Interviewer: The target is ferredoxin III from Alphaproteobacteria, with this sequence: MGEHKTRGGATWTPQYLTEIDPVTCIGCGRCFKVCPQNVMTLYGVNDEGEILGAVTQDDDDDFDGDLNRKIMAVEHPDSCIGCNACSKVCPKNCQTHVSADTLSA

The starting minibinder is: SGEAEKALDKIIKLAEKYKKIFKKNPEKYKKEGLKIADELADELKEVAKEVDDIEDIAEASLKIADIYVILPPS

The two are predicted to dock like this:
């Protein structure tokens, strides 16, 4: 019943993004880039980890010198289709997913 | 639409083709390959607005991800 198949016929179990560890994330933006949906937002944070505002990879705004680093956050988890591409490209393995099989218990 | 379905199929086929090419010499294609992967990903975001088959969208996203994996960030 819950079996999913790609156009090429491969069996697929959706893996829904639930969390990105803000301590481990390096803000590289690969997961945002590869995601076909509007699931994630890149944020600038200060040295205390407080959010300064949403940013893009090309954004040069340093928030009056307060910008410490950029982190990716799950903003719209309800838009996730479960493709798992974001986990595949993450160089730091900082993401947590939940399997569709687990949710359908 | 039929146009969006054709575009999605093209994205999948191009991602598979480029993966094979770049895998043979990842260092040679590092800059160019990442640019191509970015372009395919951007096109997929637009196509996904017009296509309602989420399994095919997921397949396309994973094929593009394969290129990023071969060409790690510098």
């Amino acid at each position: 019943m819950g079996e999913h198949k790609t156009r090429g016929g491969a069996t697929w179990t959706p893996q829904y993004l639930t969390e990105i560890d803000p301590v481990t994330c390096i803000g590289c933006g690969r997961c945002f880039k590869v995601c076909p949906q509007n699931v994630m937002t890149l944020y600038g944070v200060n040295d205390e980890g407080e959010i300064l505002g949403a940013v893009t990879q090309d954004d040069d705004d340093d928030f009056d010198g307060d910008l410490n680093r950029k982190i990716m956050a799950v903003e719209h988890p309800d838009s996730c289709i479960g493709c798992n591409a974001c986990s595949k490209v993450c160089p730091k393995n900082c993401q947590t997913h939940v399997s569709a099989d687990t949710l359908s218990a | 639409s039929g146009e969006a379905e054709k575009a999605l199929d093209k994205i999948i086929k191009l991602a598979e083709k480029y993966k094979k090419i770049f895998k043979k010499n990842p260092e040679k294609y590092k800059k160019e390959g990442l640019k191509i992967a970015d372009e395919l990903a951007d096109e997929l975001k637009e196509v996904a607005k017009e296509v309602d088959d989420i399994e095919d969208i997921a397949e396309a996203s994973l094929k593009i991800a394969d290129i990023y994996v071969i060409l790690p960030p510098s």

Designer: Every structure and effect here is computed rather than measured, with each outcome resting on how a prediction rates the interface.

Interviewer: The binder's Glu55, in helix 3, hydrogen-bonds to the target's His4 and lies against Lys5 and Trp12. Should I expect E55N to leave binding intact, or change it?

Designer: Change it, for the better, the prediction says. Asn55 rests against His4 and Lys5 and hydrogen-bonds to Trp12. The binder's Asp56 loses its contacts with Arg7, and Glu59 no longer leans on Thr6, but a shorter, neutral amide probably fits this target loop well enough to outweigh that. This design becomes the reference.

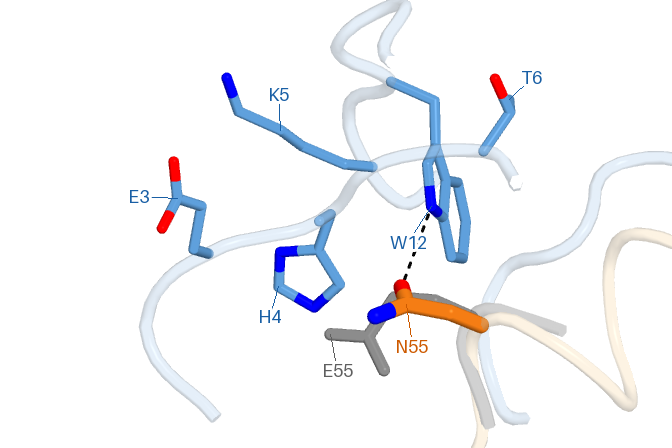
E55N beside the target's Glu3, His4, Lys5, Thr6 and Trp12, with the old side chain gray, the new one orange and target residues blue. Here and below, any dashes link polar atoms that lie close in one sampled model; the text goes by what most predictions agree on, which may be fewer bonds.

Interviewer: Lys13, in the binder's helix 1, has no consistent contact with the target. What's the verdict on K13D?

Designer: Neutral, with predicted binding unchanged. Asp13 only grazes the target's Arg7. The charges are complementary, but the encounter is probably too marginal to count. The reference keeps Lys13.

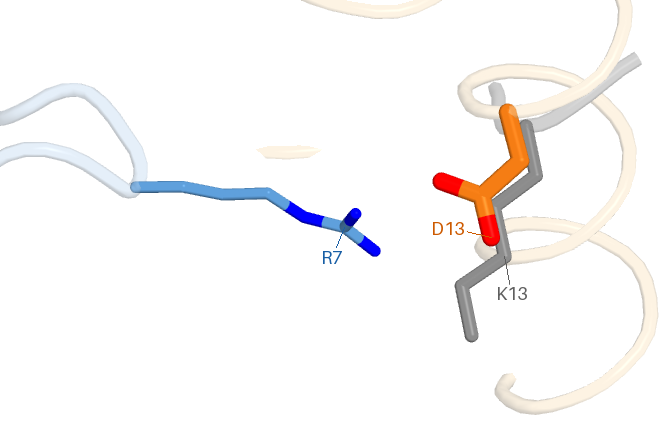
K13D with the target's Arg7.

Interviewer: The binder's Glu50, in helix 2, also makes no lasting contact. Does E50G sacrifice binding strength?

Designer: No, modelled strength is preserved. Gly50 stays clear of the target too. Glycine tends to destabilize helices, but no cost shows at this interface. With nothing gained, Glu50 stays.

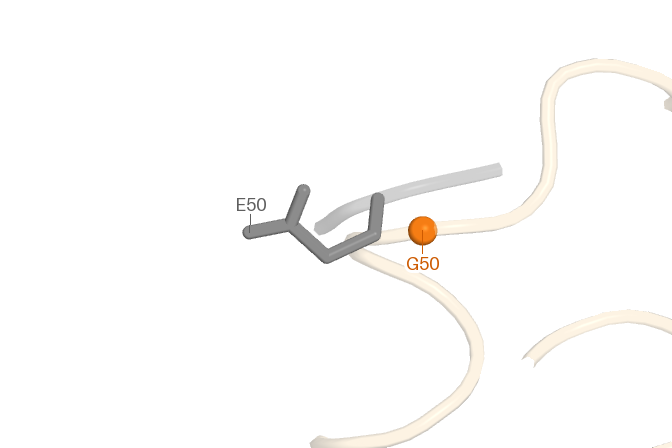
E50G, with no target residue close enough to be drawn.

Interviewer: Ser61, in the binder's helix 3, hydrogen-bonds to the backbone of the target's Val34 and sits against Pro36. Is the S61A variant predicted to be the better binder?

Designer: No, predicted comparable. Ala61 gives up the hydrogen bond but still meets Pro36, while the binder's Lys45 picks up a hydrogen bond to the target's Asn38. The serine hydroxyl seems dispensable when its replacement is similarly small. The reference is unchanged.

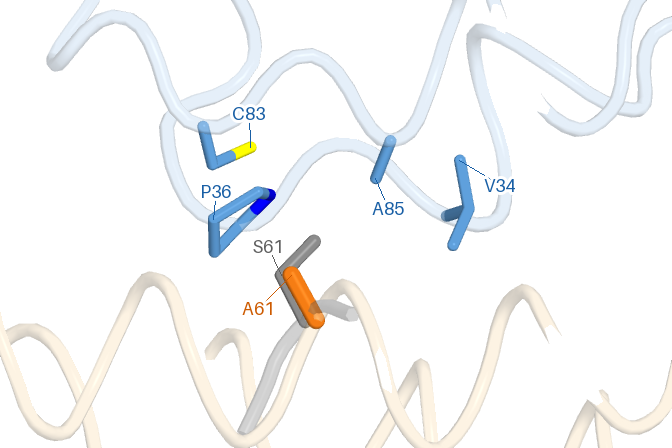
S61A among the target's Val34, Pro36, Cys83 and Ala85.

Interviewer: Leu34, in the binder's helix 2, just brushes the target's Arg30. Is L34Q likely to be harmful to binding?

Designer: No, likely neutral. Gln34 has no regular contact with the target, which suggests that the leucine's light touch contributes little. The mutation isn't carried forward.

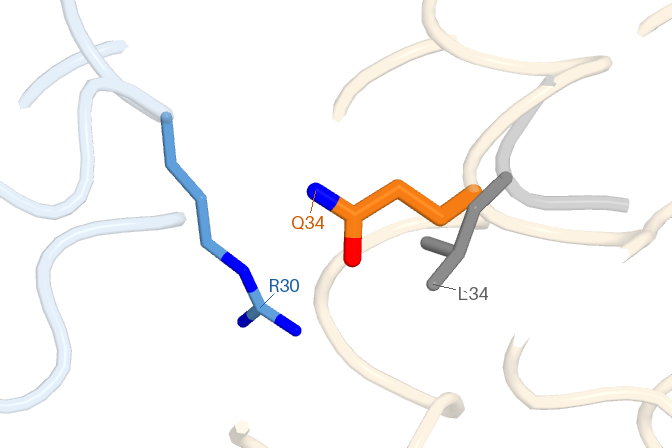
L34Q with the target's Arg30.

Interviewer: The binder's Lys45, in helix 2, hydrogen-bonds to the backbone of the target's Phe32 and Cys35. Suppose K45R were introduced. What would happen to binding?

Designer: Probably little change at all. Arg45 keeps those bonds and reaches the backbone of Lys33 as well. Both side chains are long, positive donors suited to backbone carbonyls, so lysine apparently does the job already, and it stays.

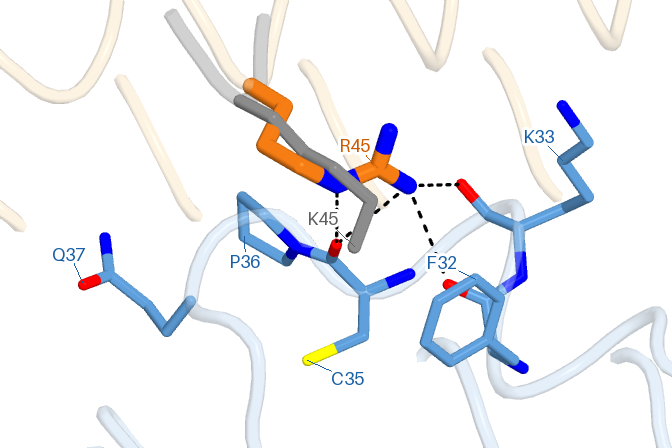
K45R beside the target's Phe32, Lys33, Cys35, Pro36 and Gln37.

Interviewer: Back to the binder's Leu34 and its faint contact with the target's Arg30. Should I expect L34E to leave binding intact, or change it?

Designer: Leave it intact, by the prediction. Glu34 forms a salt bridge with Arg30, but an ion pair at the rim may only repay the cost of drawing its charges out of water. Leucine, glutamine and glutamate all fare alike here, and Leu34 remains.

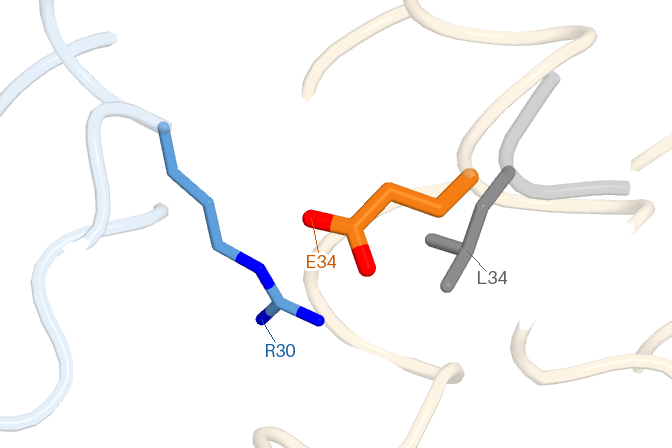
L34E with the target's Arg30.

Interviewer: What's the verdict on S61N, replacing the binder's serine that bonds to the target's Val34 backbone and touches Pro36?

Designer: Unfavourable, with weaker predicted binding. Asn61 keeps the backbone bond and presses against Val34, Cys83 and Ala85 instead of Pro36. Elsewhere, the binder's Leu44 leaves Pro36, Ile64 leaves Val34, and Lys45 loses its bond to Cys35, though Asp56 regains contact with Arg7. I infer that the larger side chain crowds the site and unsettles its neighbours. Ser61 stays.

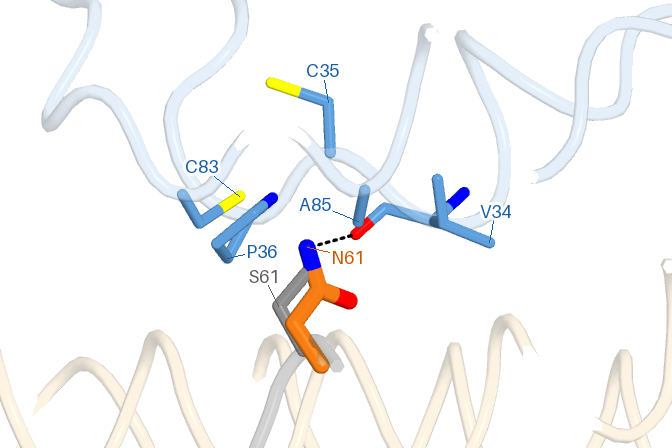
S61N among the target's Val34, Cys35, Pro36, Cys83 and Ala85.

Interviewer: Asp38, in the binder's helix 2, lies against the target's Lys33. Does D38A sacrifice binding strength?

Designer: No, strength is expected to hold. Ala38 still touches Lys33, so the negative charge at this position seems unnecessary. The reference keeps Asp38.

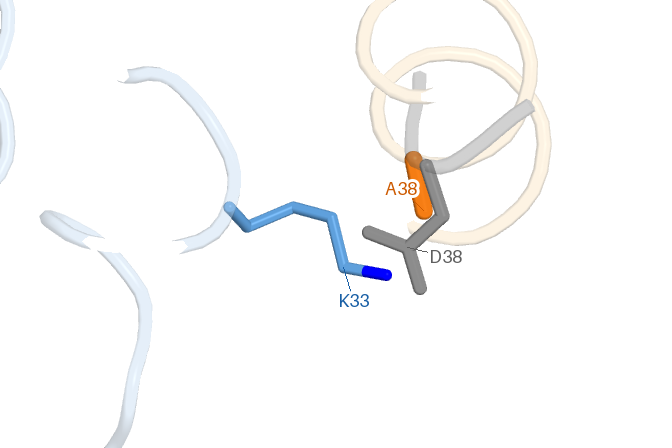
D38A with the target's Lys33.

Interviewer: Take the binder's Ser61 again, set against the target's Val34 and Pro36. Is the S61L variant predicted to be the better binder?

Designer: No, predicted far worse. Leu61 contacts Pro36 and Cys83 but cannot bond to Val34. The binder's Leu44 and Ile57 both lose Pro36, which Ala48 now touches, and Lys45 loses its bond to Cys35. Since alanine does without the Val34 bond, bulk is the likelier problem, with leucine wedging the surfaces out of alignment. It isn't kept.

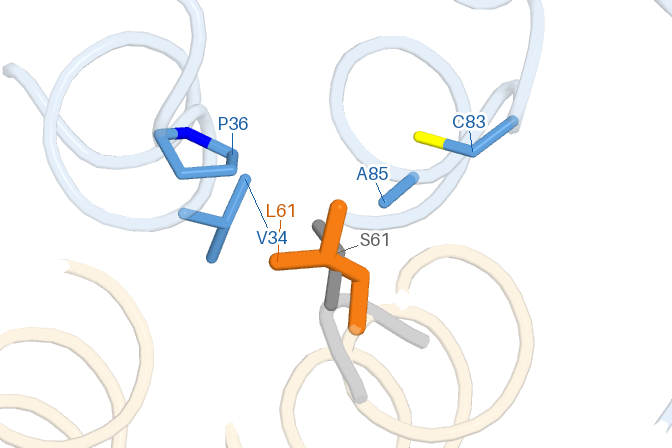
S61L among the target's Val34, Pro36, Cys83 and Ala85.

Interviewer: The binder's Asp42, in helix 2, forms a salt bridge with the target's Lys33. Is D42L likely to be harmful to binding?

Designer: No, likely neutral. Leu42 makes no sustained contact, but the binder's Asp38, a helical turn away, takes over the salt bridge. That substitution of partners may be why the loss goes unnoticed. The reference retains Asp42.

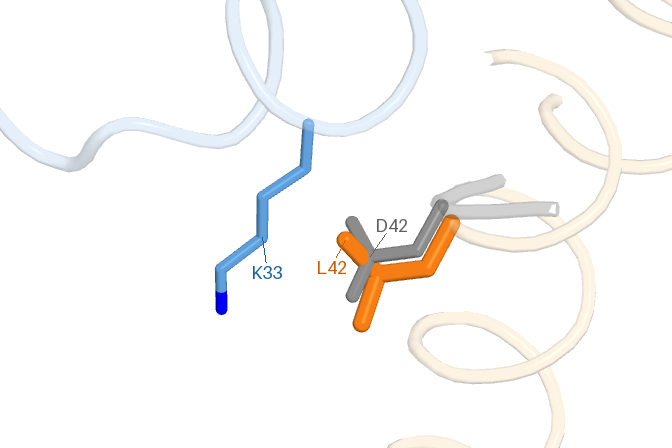
D42L with the target's Lys33.

Interviewer: Suppose D38E were introduced, lengthening the binder's aspartate that rests on the target's Lys33. What would happen to binding?

Designer: It would probably stay much the same. Glu38 keeps the contact and adds a salt bridge to Lys33, while the binder's Lys45 loses its bond to Cys35. With Asp42 already available to pair with Lys33, another acid may have little to offer. Asp38 stays.

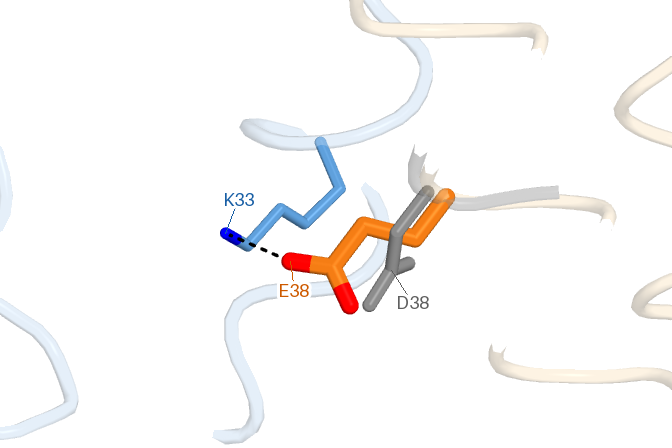
D38E with the target's Lys33.

Interviewer: Pro72, in the loop at the binder's C-terminal end, only skims the target's Arg30. Should I expect P72S to leave binding intact, or change it?

Designer: Change it, with a predicted improvement. Ser72 hydrogen-bonds to Arg30 through its own backbone, while the binder's Tyr68 gives up both its backbone bond and its packing with that arginine. Removing the rigid proline ring plausibly lets the tail settle better against the target. This design, with E55N and P72S, becomes the reference.

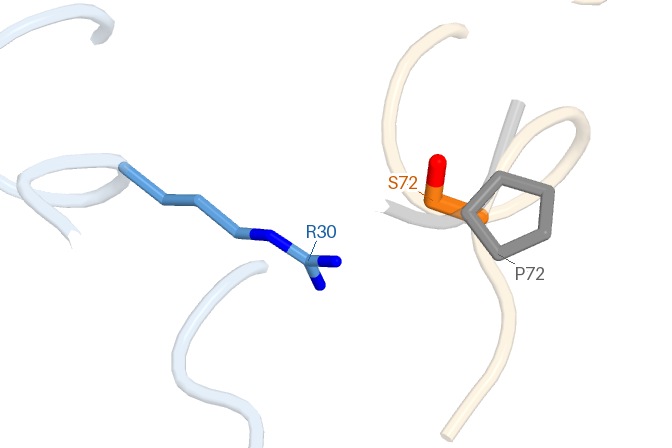
P72S with the target's Arg30.

Interviewer: What's the verdict on S61D, where the binder's serine bonds to the target's Val34 backbone and meets Pro36?

Designer: Unfavourable: modelled binding weakens. Asp61 is in contact with Val34, Pro36, Cys83 and Ala85, but the hydrogen bond is gone. Like asparagine and leucine it is probably too large, and it also places a charge in a mostly nonpolar site with no positive partner. The reference keeps Ser61.

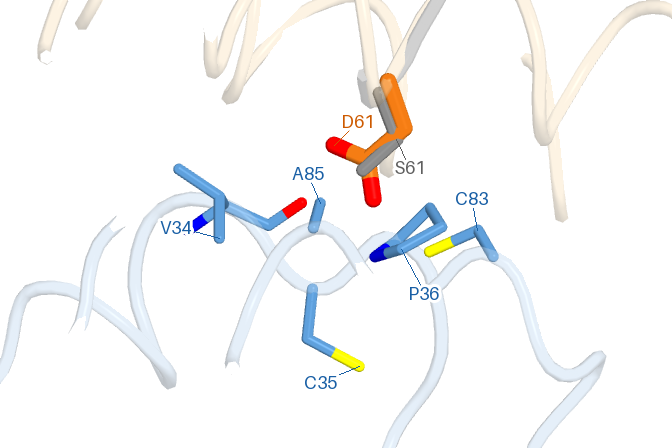
S61D among the target's Val34, Cys35, Pro36, Cys83 and Ala85.

Interviewer: The binder's Ser72 now has that backbone hydrogen bond to the target's Arg30. Does S72L sacrifice binding strength?

Designer: No, predicted strength improves. Leu72 trades the hydrogen bond for packing against Arg30. Arginine has a hydrocarbon stem and a flat guanidinium face, and covering these with leucine may be worth more than an exposed polar bond. So the advantage over proline doesn't seem to depend on that bond. The reference now carries E55N and Leu72.

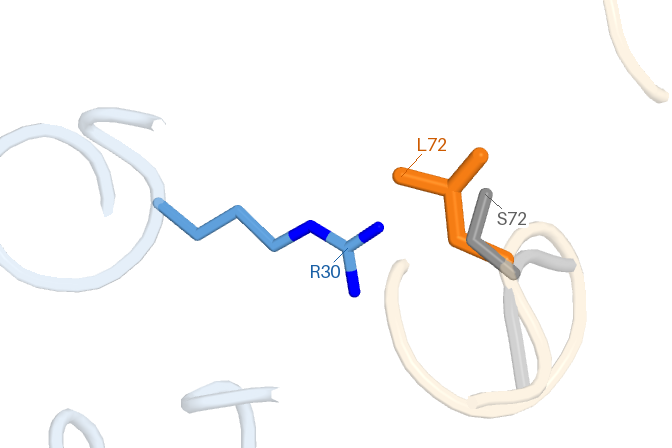
S72L with the target's Arg30.

Interviewer: Ile54, early in the binder's helix 3, nestles against the target's Ile81. Is the I54P variant predicted to be the better binder?

Designer: No, predicted much worse. Pro54 still touches Ile81. The binder's Asn55 loses a hydrogen bond to the backbone of Glu3 and gains packing with Trp12, and Leu72 gains a backbone bond to Arg30. These shifts don't fully explain so large a drop. Proline may cover Ile81 less well, or constrain the backbone next to Asn55. Ile54 stays.

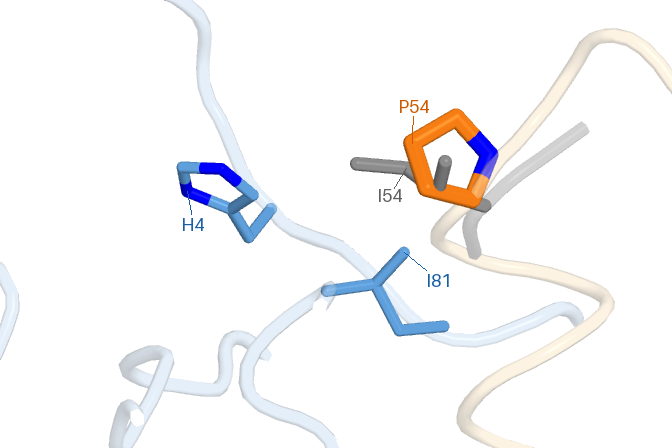
I54P beside the target's His4 and Ile81.

Interviewer: In the current reference, the binder's Asn55 hydrogen-bonds to the target's Trp12 and to the backbone of Glu3 and Lys5, and lies against His4 and Lys5. Is N55R likely to be harmful to binding?

Designer: Yes, likely very harmful. Arg55 only leans on Trp12, with none of those hydrogen bonds, and the binder's Glu59 loses its packing with Arg7. Arginine is probably too long for the geometry, and its charge may be unwelcome near Lys5 and Arg7. With glutamate also behind asparagine, this site appears to prefer a compact, neutral polar group. Asn55 remains.

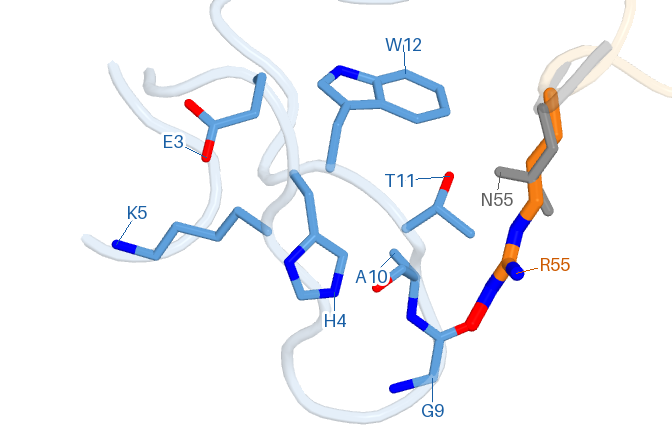
N55R beside the target's Glu3, His4, Lys5, Gly9, Ala10, Thr11 and Trp12.

Interviewer: Glu43, in the binder's helix 2, has no persistent target contact. Suppose E43N were introduced. What would happen to binding?

Designer: Probably next to nothing. Asn43 doesn't engage the target either, so removing this charge presumably has little bearing on the interface. The reference keeps Glu43.

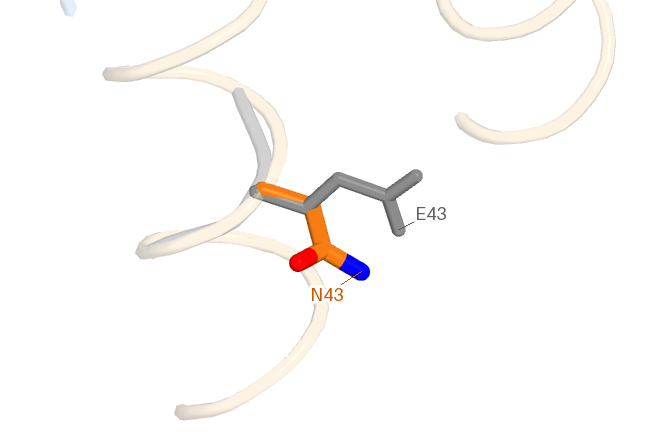
E43N, with no target residue near enough to be drawn.

Interviewer: The binder's Ser61 still bonds to the target's Val34 backbone and touches Pro36. With Leu72 in place, should I expect S61A to leave binding intact, or change it?

Designer: Leave it intact, as predicted before. Ala61 keeps the Pro36 contact without the hydrogen bond, this time with no new bond from Lys45. That supports the inference that small size matters more than the hydroxyl. Ser61 is retained.

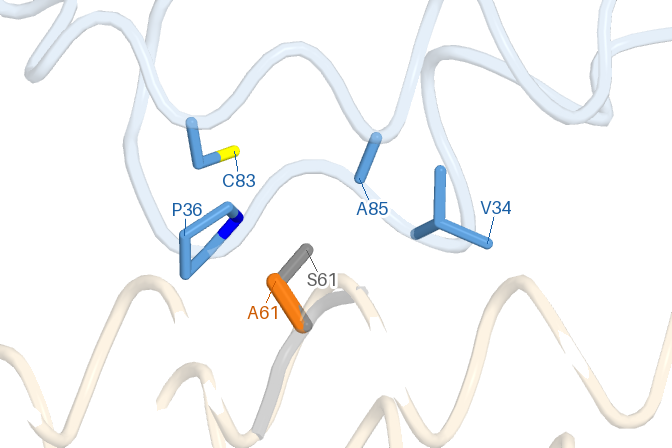
S61A in the Leu72 design, among the target's Val34, Pro36, Cys83 and Ala85.

Interviewer: Which design comes out best overall?

Designer: The one with E55N and P72L, the latter reached by way of serine. It is predicted to bind far better than the starting design, and its interface is modelled with confidence. Its sequence is: SGEAEKALDKIIKLAEKYKKIFKKNPEKYKKEGLKIADELADELKEVAKEVDDINDIAEASLKIADIYVILLPS

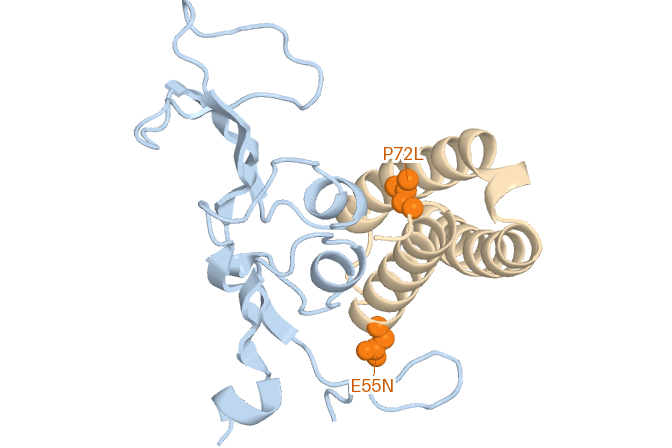
The whole final complex, with the target pale blue, the binder pale orange and the side chains that differ from the start as orange spheres.

Interviewer: What does this target want from a binder?

Designer: The predictions favour a close fit along the binder's helix 3. They prefer isoleucine at 54 against the target's Ile81, and asparagine at 55, where a short amide can bond to Trp12 and the N-terminal backbone. Position 61 needs to be small, either serine or alanine, beside the target's Val34 and Pro36. Just past the helix, leucine at 72 is favoured for covering Arg30.

The modelled interface also has nonpolar contacts from the binder's Leu44, Ile57, Ala58, Leu62, Ala65, Tyr68 and Val69, and salt bridges from Asp9 and Asp56 to the target's Arg7 and from Asp66 to Lys88, though no mutation tests these. On helix 2, lysine or arginine at 45 serves the target's backbone equally well, and either acid near Lys33, at 38 or 42, can be replaced on its own.

The predictions argue against proline at 54, arginine at 55, and asparagine, aspartate or especially leucine at 61. They show no reward for extra salt bridges from 34 or 38, or for the mutations tried at the outlying positions 13, 43 and 50.